The target is the immunity protein Tsi6 family protein from Vandammella animalimorsus.

Target sequence: MIIEDLLTAIAKAKEMTEFRLNVNRNYGVYIHAKEQLENMQDAVAGKISIDGLVIDIGIMAVKELEASDPEYADALSLAAYLFKQWFSRMS

Starting binder, a nanobody numbered sequentially along its chain: EVQLVESGGGLVQPGGSLRLSCAASGRTISTVNMGWYRQAPGKGRELVAGIIGTFGSTGYADSVKGRFTISRDNAKNTLYLQMNSLRPEDTAVYYCAFESFRRYGGTIDVDFYWGQGTLVTVSS

All structures and binding outcomes here are computer predictions, not measurements.

## Step 1: G106S/I108T/D109N

Problem: In the binder's CDR3, I108 rests against target A75 and L78, while G106 grazes L78 and D109 grazes K12. How does G106S/I108T/D109N fare?

Solution: It is expected to reduce affinity sharply, and the model cannot place the binder reliably. Polar threonine may suit the hydrophobic A75/L78 surface poorly, though any of the mutations could contribute. The starting design remains the incumbent.

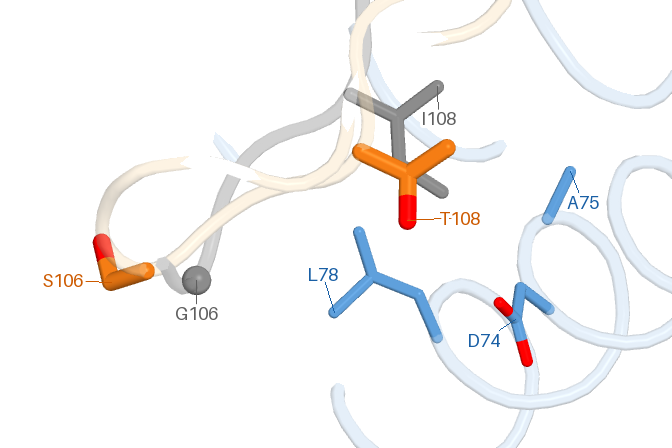
I108T and G106S near target D74, A75 and L78, with old side chains gray, new ones orange and target residues blue. The close-ups each come from a single predicted structure, whose polar contacts are dashed; some don't hold up in repeat predictions, and the text doesn't count them.

## Step 2: G59P/T107G

Problem: Binder G59 in CDR2 brushes target V23, and T107 in CDR3 brushes target L78. What does G59P/T107G do?

Solution: Predicted affinity drops steeply, with no dependable pose. Such light contacts don't explain it, but proline restricts a backbone and glycine loosens one, so either could reshape its loop.

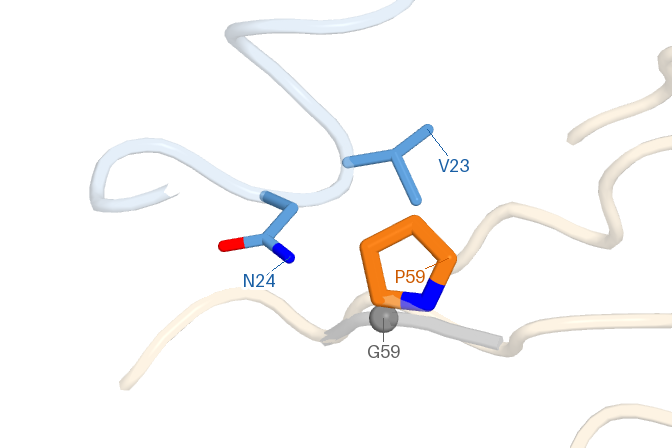
G59P, overlaid on the incumbent's pose, near target V23 and N24.

## Step 3: V32L/F101Y

Problem: Binder V32 in CDR1 has no stable target contact, while F101 in CDR3 lies against target M16, E71 and D74. What follows from V32L/F101Y?

Solution: The pair is expected to enhance affinity and becomes the incumbent. Y101 keeps the ring's contacts, reaches target A75 and hydrogen-bonds to D74. Tyrosine plausibly suits this partly greasy, partly acidic site, although L32, still without steady contact, could help indirectly.

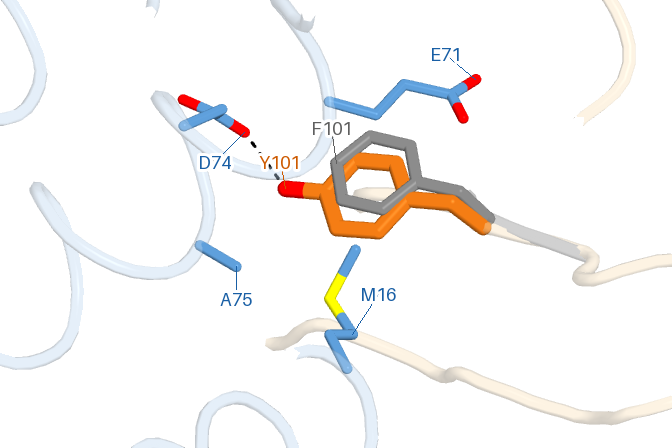
F101Y with target M16, E71, D74 and A75.

## Step 4: F55R/Y101Q

Problem: Binder F55 in CDR2 leans on target S68, and Y101 covers target M16, E71, D74 and A75. How does F55R/Y101Q compare?

Solution: A large loss of affinity is expected, and the pose becomes uncertain. Glutamine can hydrogen-bond but lacks a ring's broad face, a possible cause that this pair cannot isolate.

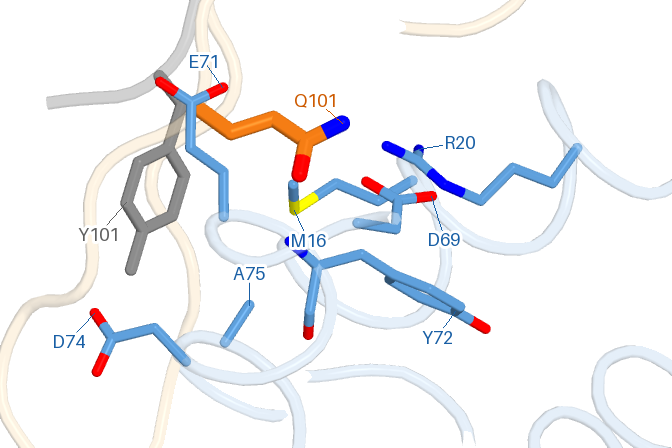
Y101Q, overlaid on the incumbent's pose, with target residues including M16, E71, D74 and A75.

## Step 5: I52F

Problem: Binder I52 in CDR2 nestles against F19, R20 and V23 on a target helix. What happens with I52F?

Solution: This mutation alone is expected to reduce affinity greatly, leaving no convincing complex. Both side chains are hydrophobic, so shape probably matters: a rigid ring may not fit where branched isoleucine does.

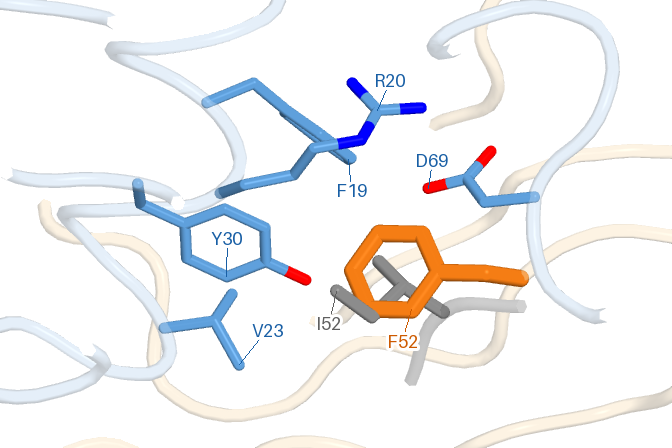
I52F among target F19, R20, V23, Y30 and D69.

## Step 6: F55L/V110D

Problem: Binder F55 contacts target S68. V110 in CDR3 sits against target K12 and M16, and its backbone hydrogen-bonds to K12. What about F55L/V110D?

Solution: The model finds no reliable pose and predicts much lower affinity. Although aspartate might seem a partner for K12, it probably matches methionine and lysine's hydrocarbon stem poorly. F55L may also contribute.

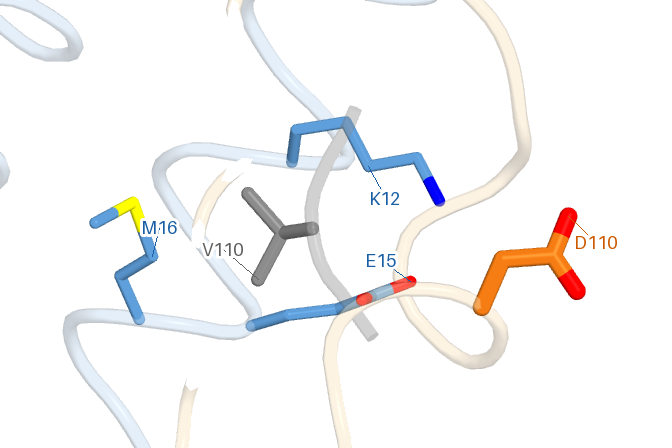
V110D, overlaid on the incumbent's pose, beside target K12, E15 and M16.

## Step 7: G50Y/F55A

Problem: In CDR2, binder G50 skims target V23 and F55 meets target S68. Where does G50Y/F55A lead?

Solution: Affinity is expected to fall heavily, and the binder's placement is unresolved. Tyrosine may crowd the space glycine leaves beside V23, while alanine offers S68 less surface.

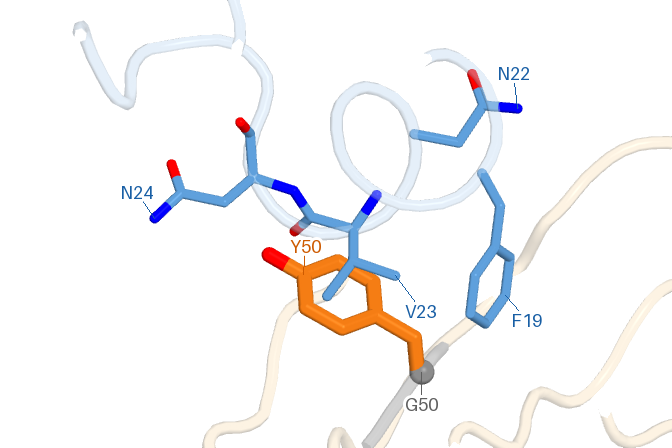
G50Y, overlaid on the incumbent's pose, near target F19, N22, V23 and N24.

## Step 8: I52T/V110A

Problem: Binder I52 touches target F19, R20 and V23, while V110 touches target K12 and M16. What is the effect of I52T/V110A?

Solution: It is expected to reduce affinity severely, with no trustworthy pose. Both mutations trim hydrophobic surface, which may leave gaps along the target helix.

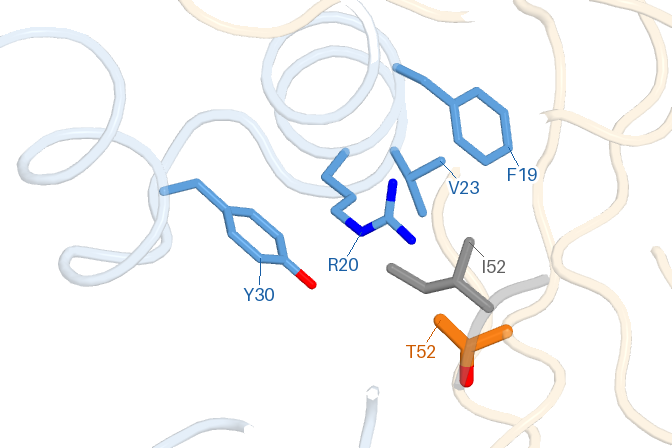
I52T, overlaid on the incumbent's pose, with target F19, R20, V23 and Y30.

## Step 9: G53R/Y101F/D109E

Problem: Binder G53 and D109 lightly touch target S68 and K12 respectively, and Y101 hydrogen-bonds to target D74. How does G53R/Y101F/D109E do?

Solution: Expected affinity is far lower, and no clear pose emerges. Y101F removes the bonding hydroxyl, but the starting design docks with phenylalanine there, so suspicion also falls on the others, especially bulky R53.

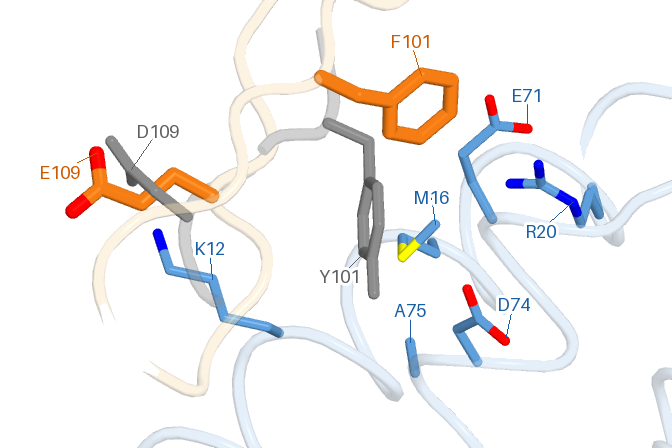
Y101F and D109E with target K12, M16, R20, E71, D74 and A75.

## Step 10: G106L

Problem: Binder G106 only just reaches target L78 and L82. What does G106L bring?

Solution: G106L is expected to enhance affinity and joins the incumbent. The leucine settles against target L82, probably covering hydrophobic helix surface that glycine leaves bare. As the only mutation, it earns the credit.

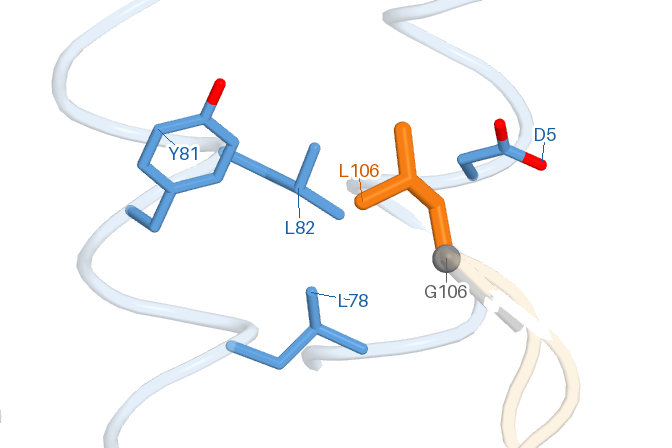
G106L near target D5, L78, Y81 and L82.

## Step 11: T58N/R103Y

Problem: Binder T58 in CDR2 grazes target V23. R103 in CDR3 lies along target D74 and L78, forming a salt bridge with D74. How does T58N/R103Y fare?

Solution: A major reduction in affinity is predicted, without a settled pose. Tyrosine cannot replace the charge pairing with D74, a plausible cause, though T58N is not tested separately.

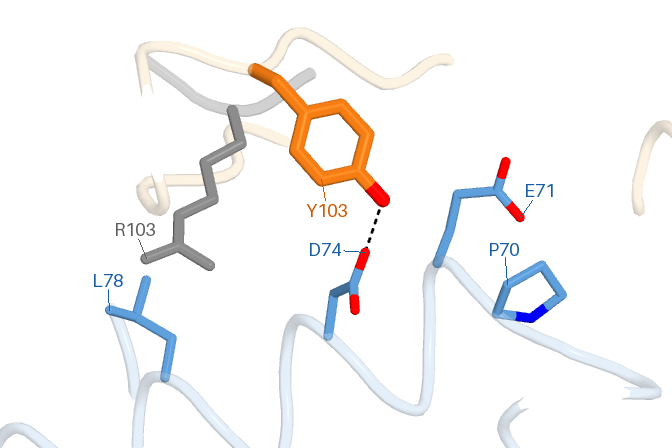
R103Y near target P70, E71, D74 and L78.

## Step 12: I52Y/R103K

Problem: Binder I52 sits against target F19, R20 and V23, and R103 pairs with target D74. What comes of I52Y/R103K?

Solution: The pair is expected to reduce affinity drastically, and docking is unreliable. Given step 5, a ring at 52 may be enough to explain it. Lysine keeps the positive charge, and its own effect is unknown.

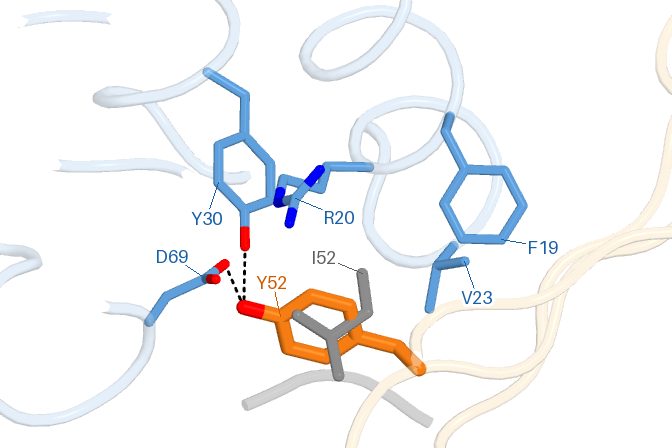
I52Y among target F19, R20, V23, Y30 and D69.

## Step 13: F55R/S100N/L106F

Problem: Binder F55 contacts target S68, S100 in CDR3 has no lasting target contact, and L106 meets target L82. What does F55R/S100N/L106F do?

Solution: Predicted affinity rises, and all three mutations enter the incumbent. F106 spreads across target D5, L78, Y81 and L82, while R55 only brushes S68 and N100 makes no steady contact. The broader ring is the likeliest contributor, though it isn't isolated. That R55 is tolerated here also points to Y101Q as the trouble in step 4.

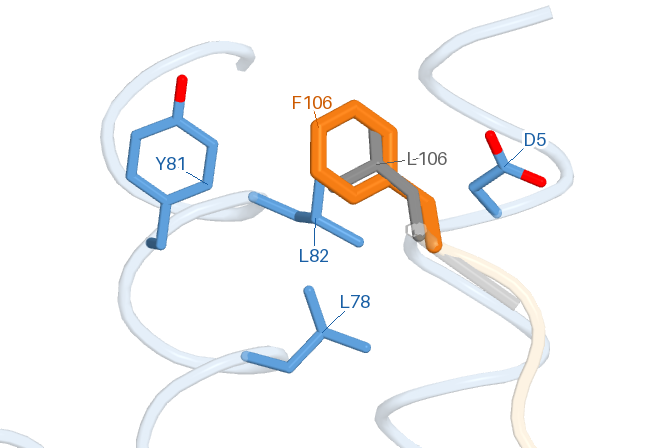
L106F with target D5, L78, Y81 and L82.

## Step 14: G59I/E99Y

Problem: Binder G59 skims target V23. E99 in CDR3 touches target M16 and forms a salt bridge with R20, but also sits near the like-charged E71. How does G59I/E99Y compare?

Solution: Much weaker binding is expected, with no credible pose. Losing the R20 salt bridge may outweigh any relief from repulsion, and replacing G59 could carry its own cost.

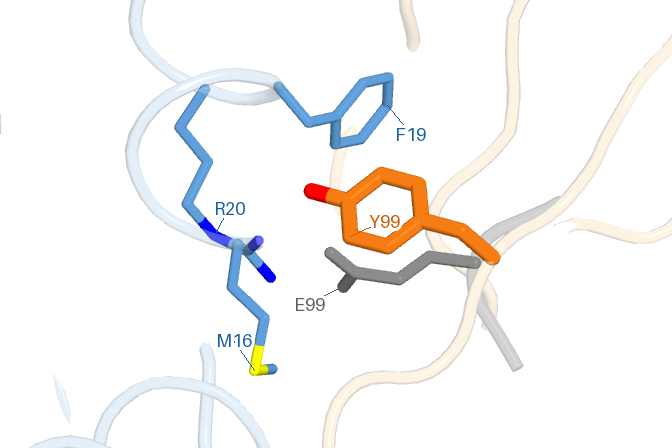
E99Y, overlaid on the incumbent's pose, beside target M16, F19 and R20.

## Step 15: R103F/I108V/F112I

Problem: In CDR3, binder R103 pairs with target D74, I108 contacts target K12, A75 and L78, and F112 rests on target F19. What happens with R103F/I108V/F112I?

Solution: The combination is expected to reduce affinity substantially, and the model cannot settle on a complex. It removes a charge pair and shrinks hydrophobic side chains, any of which might be responsible.

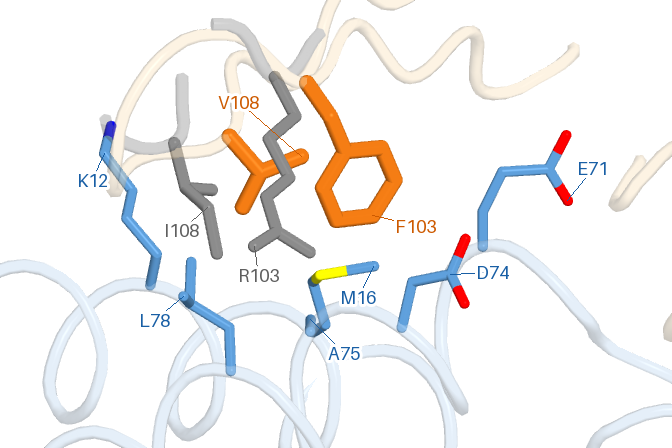
I108V and R103F with target K12, M16, E71, D74, A75 and L78.

## Step 16: N33T/R103D/F106H

Problem: Binder N33 in CDR1 lightly touches target F19, R20, D69 and E71. R103 pairs with target D74, and F106 covers target D5, L78, Y81 and L82. What follows from N33T/R103D/F106H?

Solution: Expected affinity falls a long way. T33 gains contact with target F19 and a hydrogen bond to R20, but D103 disengages and H106 merely grazes D5 and L78. Repulsion from D74 and a more polar ring at 106 probably outweigh the gains.

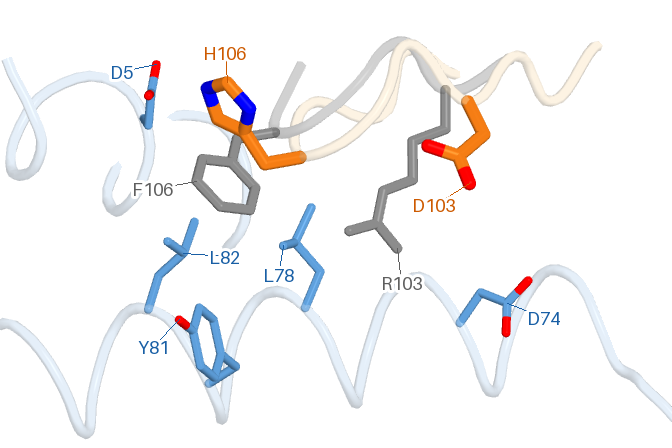
F106H and R103D with target D5, D74, L78, Y81 and L82.

## Step 17: N33A/S57V

Problem: Binder N33 makes only glancing contacts around target F19, and S57 in CDR2 has no stable target contact. What is the effect of N33A/S57V?

Solution: These mutations are expected to enhance affinity and give a new incumbent. A33 sits against target F19, and V57 reaches N24 in a target loop. Elsewhere, binder R27 gains a salt bridge to target E71 and T31 meets target P70. Binder L47 shifts from target V23 to F19, while I52 loses F19 and T54 loses a hydrogen bond to target A67. Small nonpolar side chains may let the binder seat better, though several of these shifts also accompany the loss in step 16.

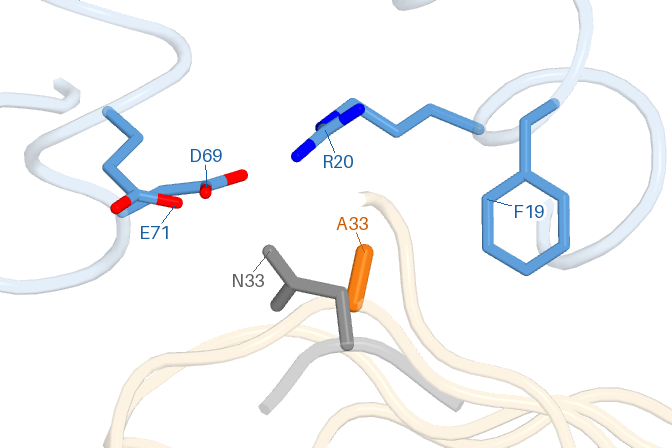
N33A near target F19, R20, D69 and E71.

## Step 18: G59K

Problem: Binder G59 still just brushes target V23. How does G59K fare?

Solution: On its own, it is expected to reduce affinity sharply. K59 makes fuller contact with V23, and binder Y37 takes up contact with target F19 as L47 loses it. The contacts don't readily explain so large a loss; a side chain here may disturb how the binder sits.

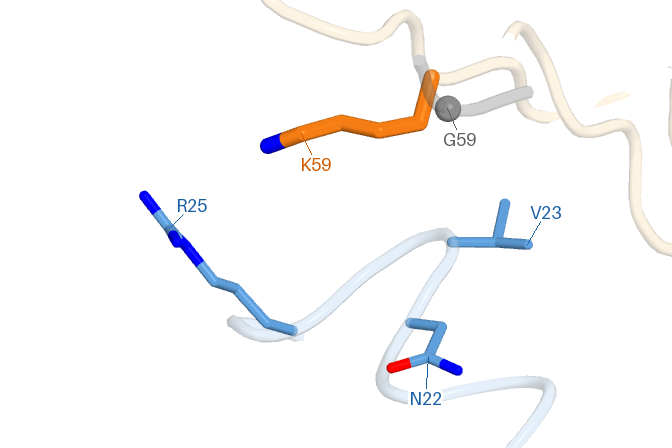
G59K beside target N22, V23 and R25.

## Step 19: T58Y/G59M

Problem: Binder T58 and G59 both graze target V23. What does T58Y/G59M do?

Solution: Predicted affinity declines, though less than with G59K. M59 lies against V23, while Y58 has no steady target contact. Again, more contact at 59 comes without benefit, consistent with a preference for glycine. The incumbent stands.

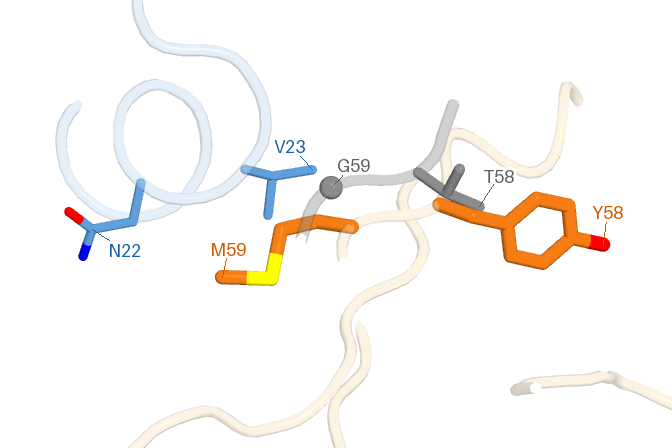
G59M and T58Y near target N22 and V23.

## What this target wants

The best design comes from step 17. It carries V32L/N33A/F55R/S57V/S100N/F101Y/G106F, has a confidently modelled interface, and is expected to bind far more strongly than the start.

Final sequence: EVQLVESGGGLVQPGGSLRLSCAASGRTISTLAMGWYRQAPGKGRELVAGIIGTRGVTGYADSVKGRFTISRDNAKNTLYLQMNSLRPEDTAVYYCAFENYRRYGFTIDVDFYWGQGTLVTVSS

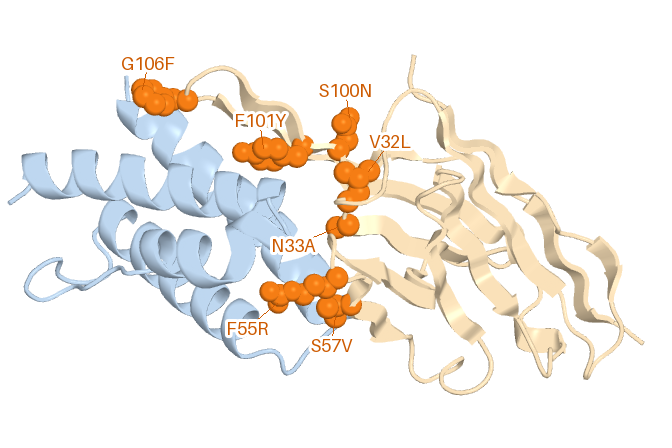
The final complex, with the target pale blue, the binder pale orange and side chains that differ from the start as orange spheres.

The predictions favor hydrophobic cover for the target's helices. Binder position 106 does best with a large nonpolar side chain, with phenylalanine spanning target L78, Y81 and L82. Binder I52 fits against target R20, V23 and Y30, while I108 and V110 flank target K12. Binder A33, L47 and F112 gather around target F19, and V57 reaches target N24.

They also favor matched polar partners. Binder Y101 offers a ring to target M16 and a hydroxyl to D74, and binder T54 hydrogen-bonds to the backbone of target S68. Salt bridges join binder E99 to target R20, R103 to D74, R27 to E71 and D109 to K12.

The clearest things to avoid are phenylalanine at binder position 52 and lysine at 59, each costly alone, and no design replacing I52 or G59 improves. Evidence from combined mutations also argues against losing the charges at 99 and 103, removing the ring at 101, or putting smaller or polar side chains at 106, 108 and 110.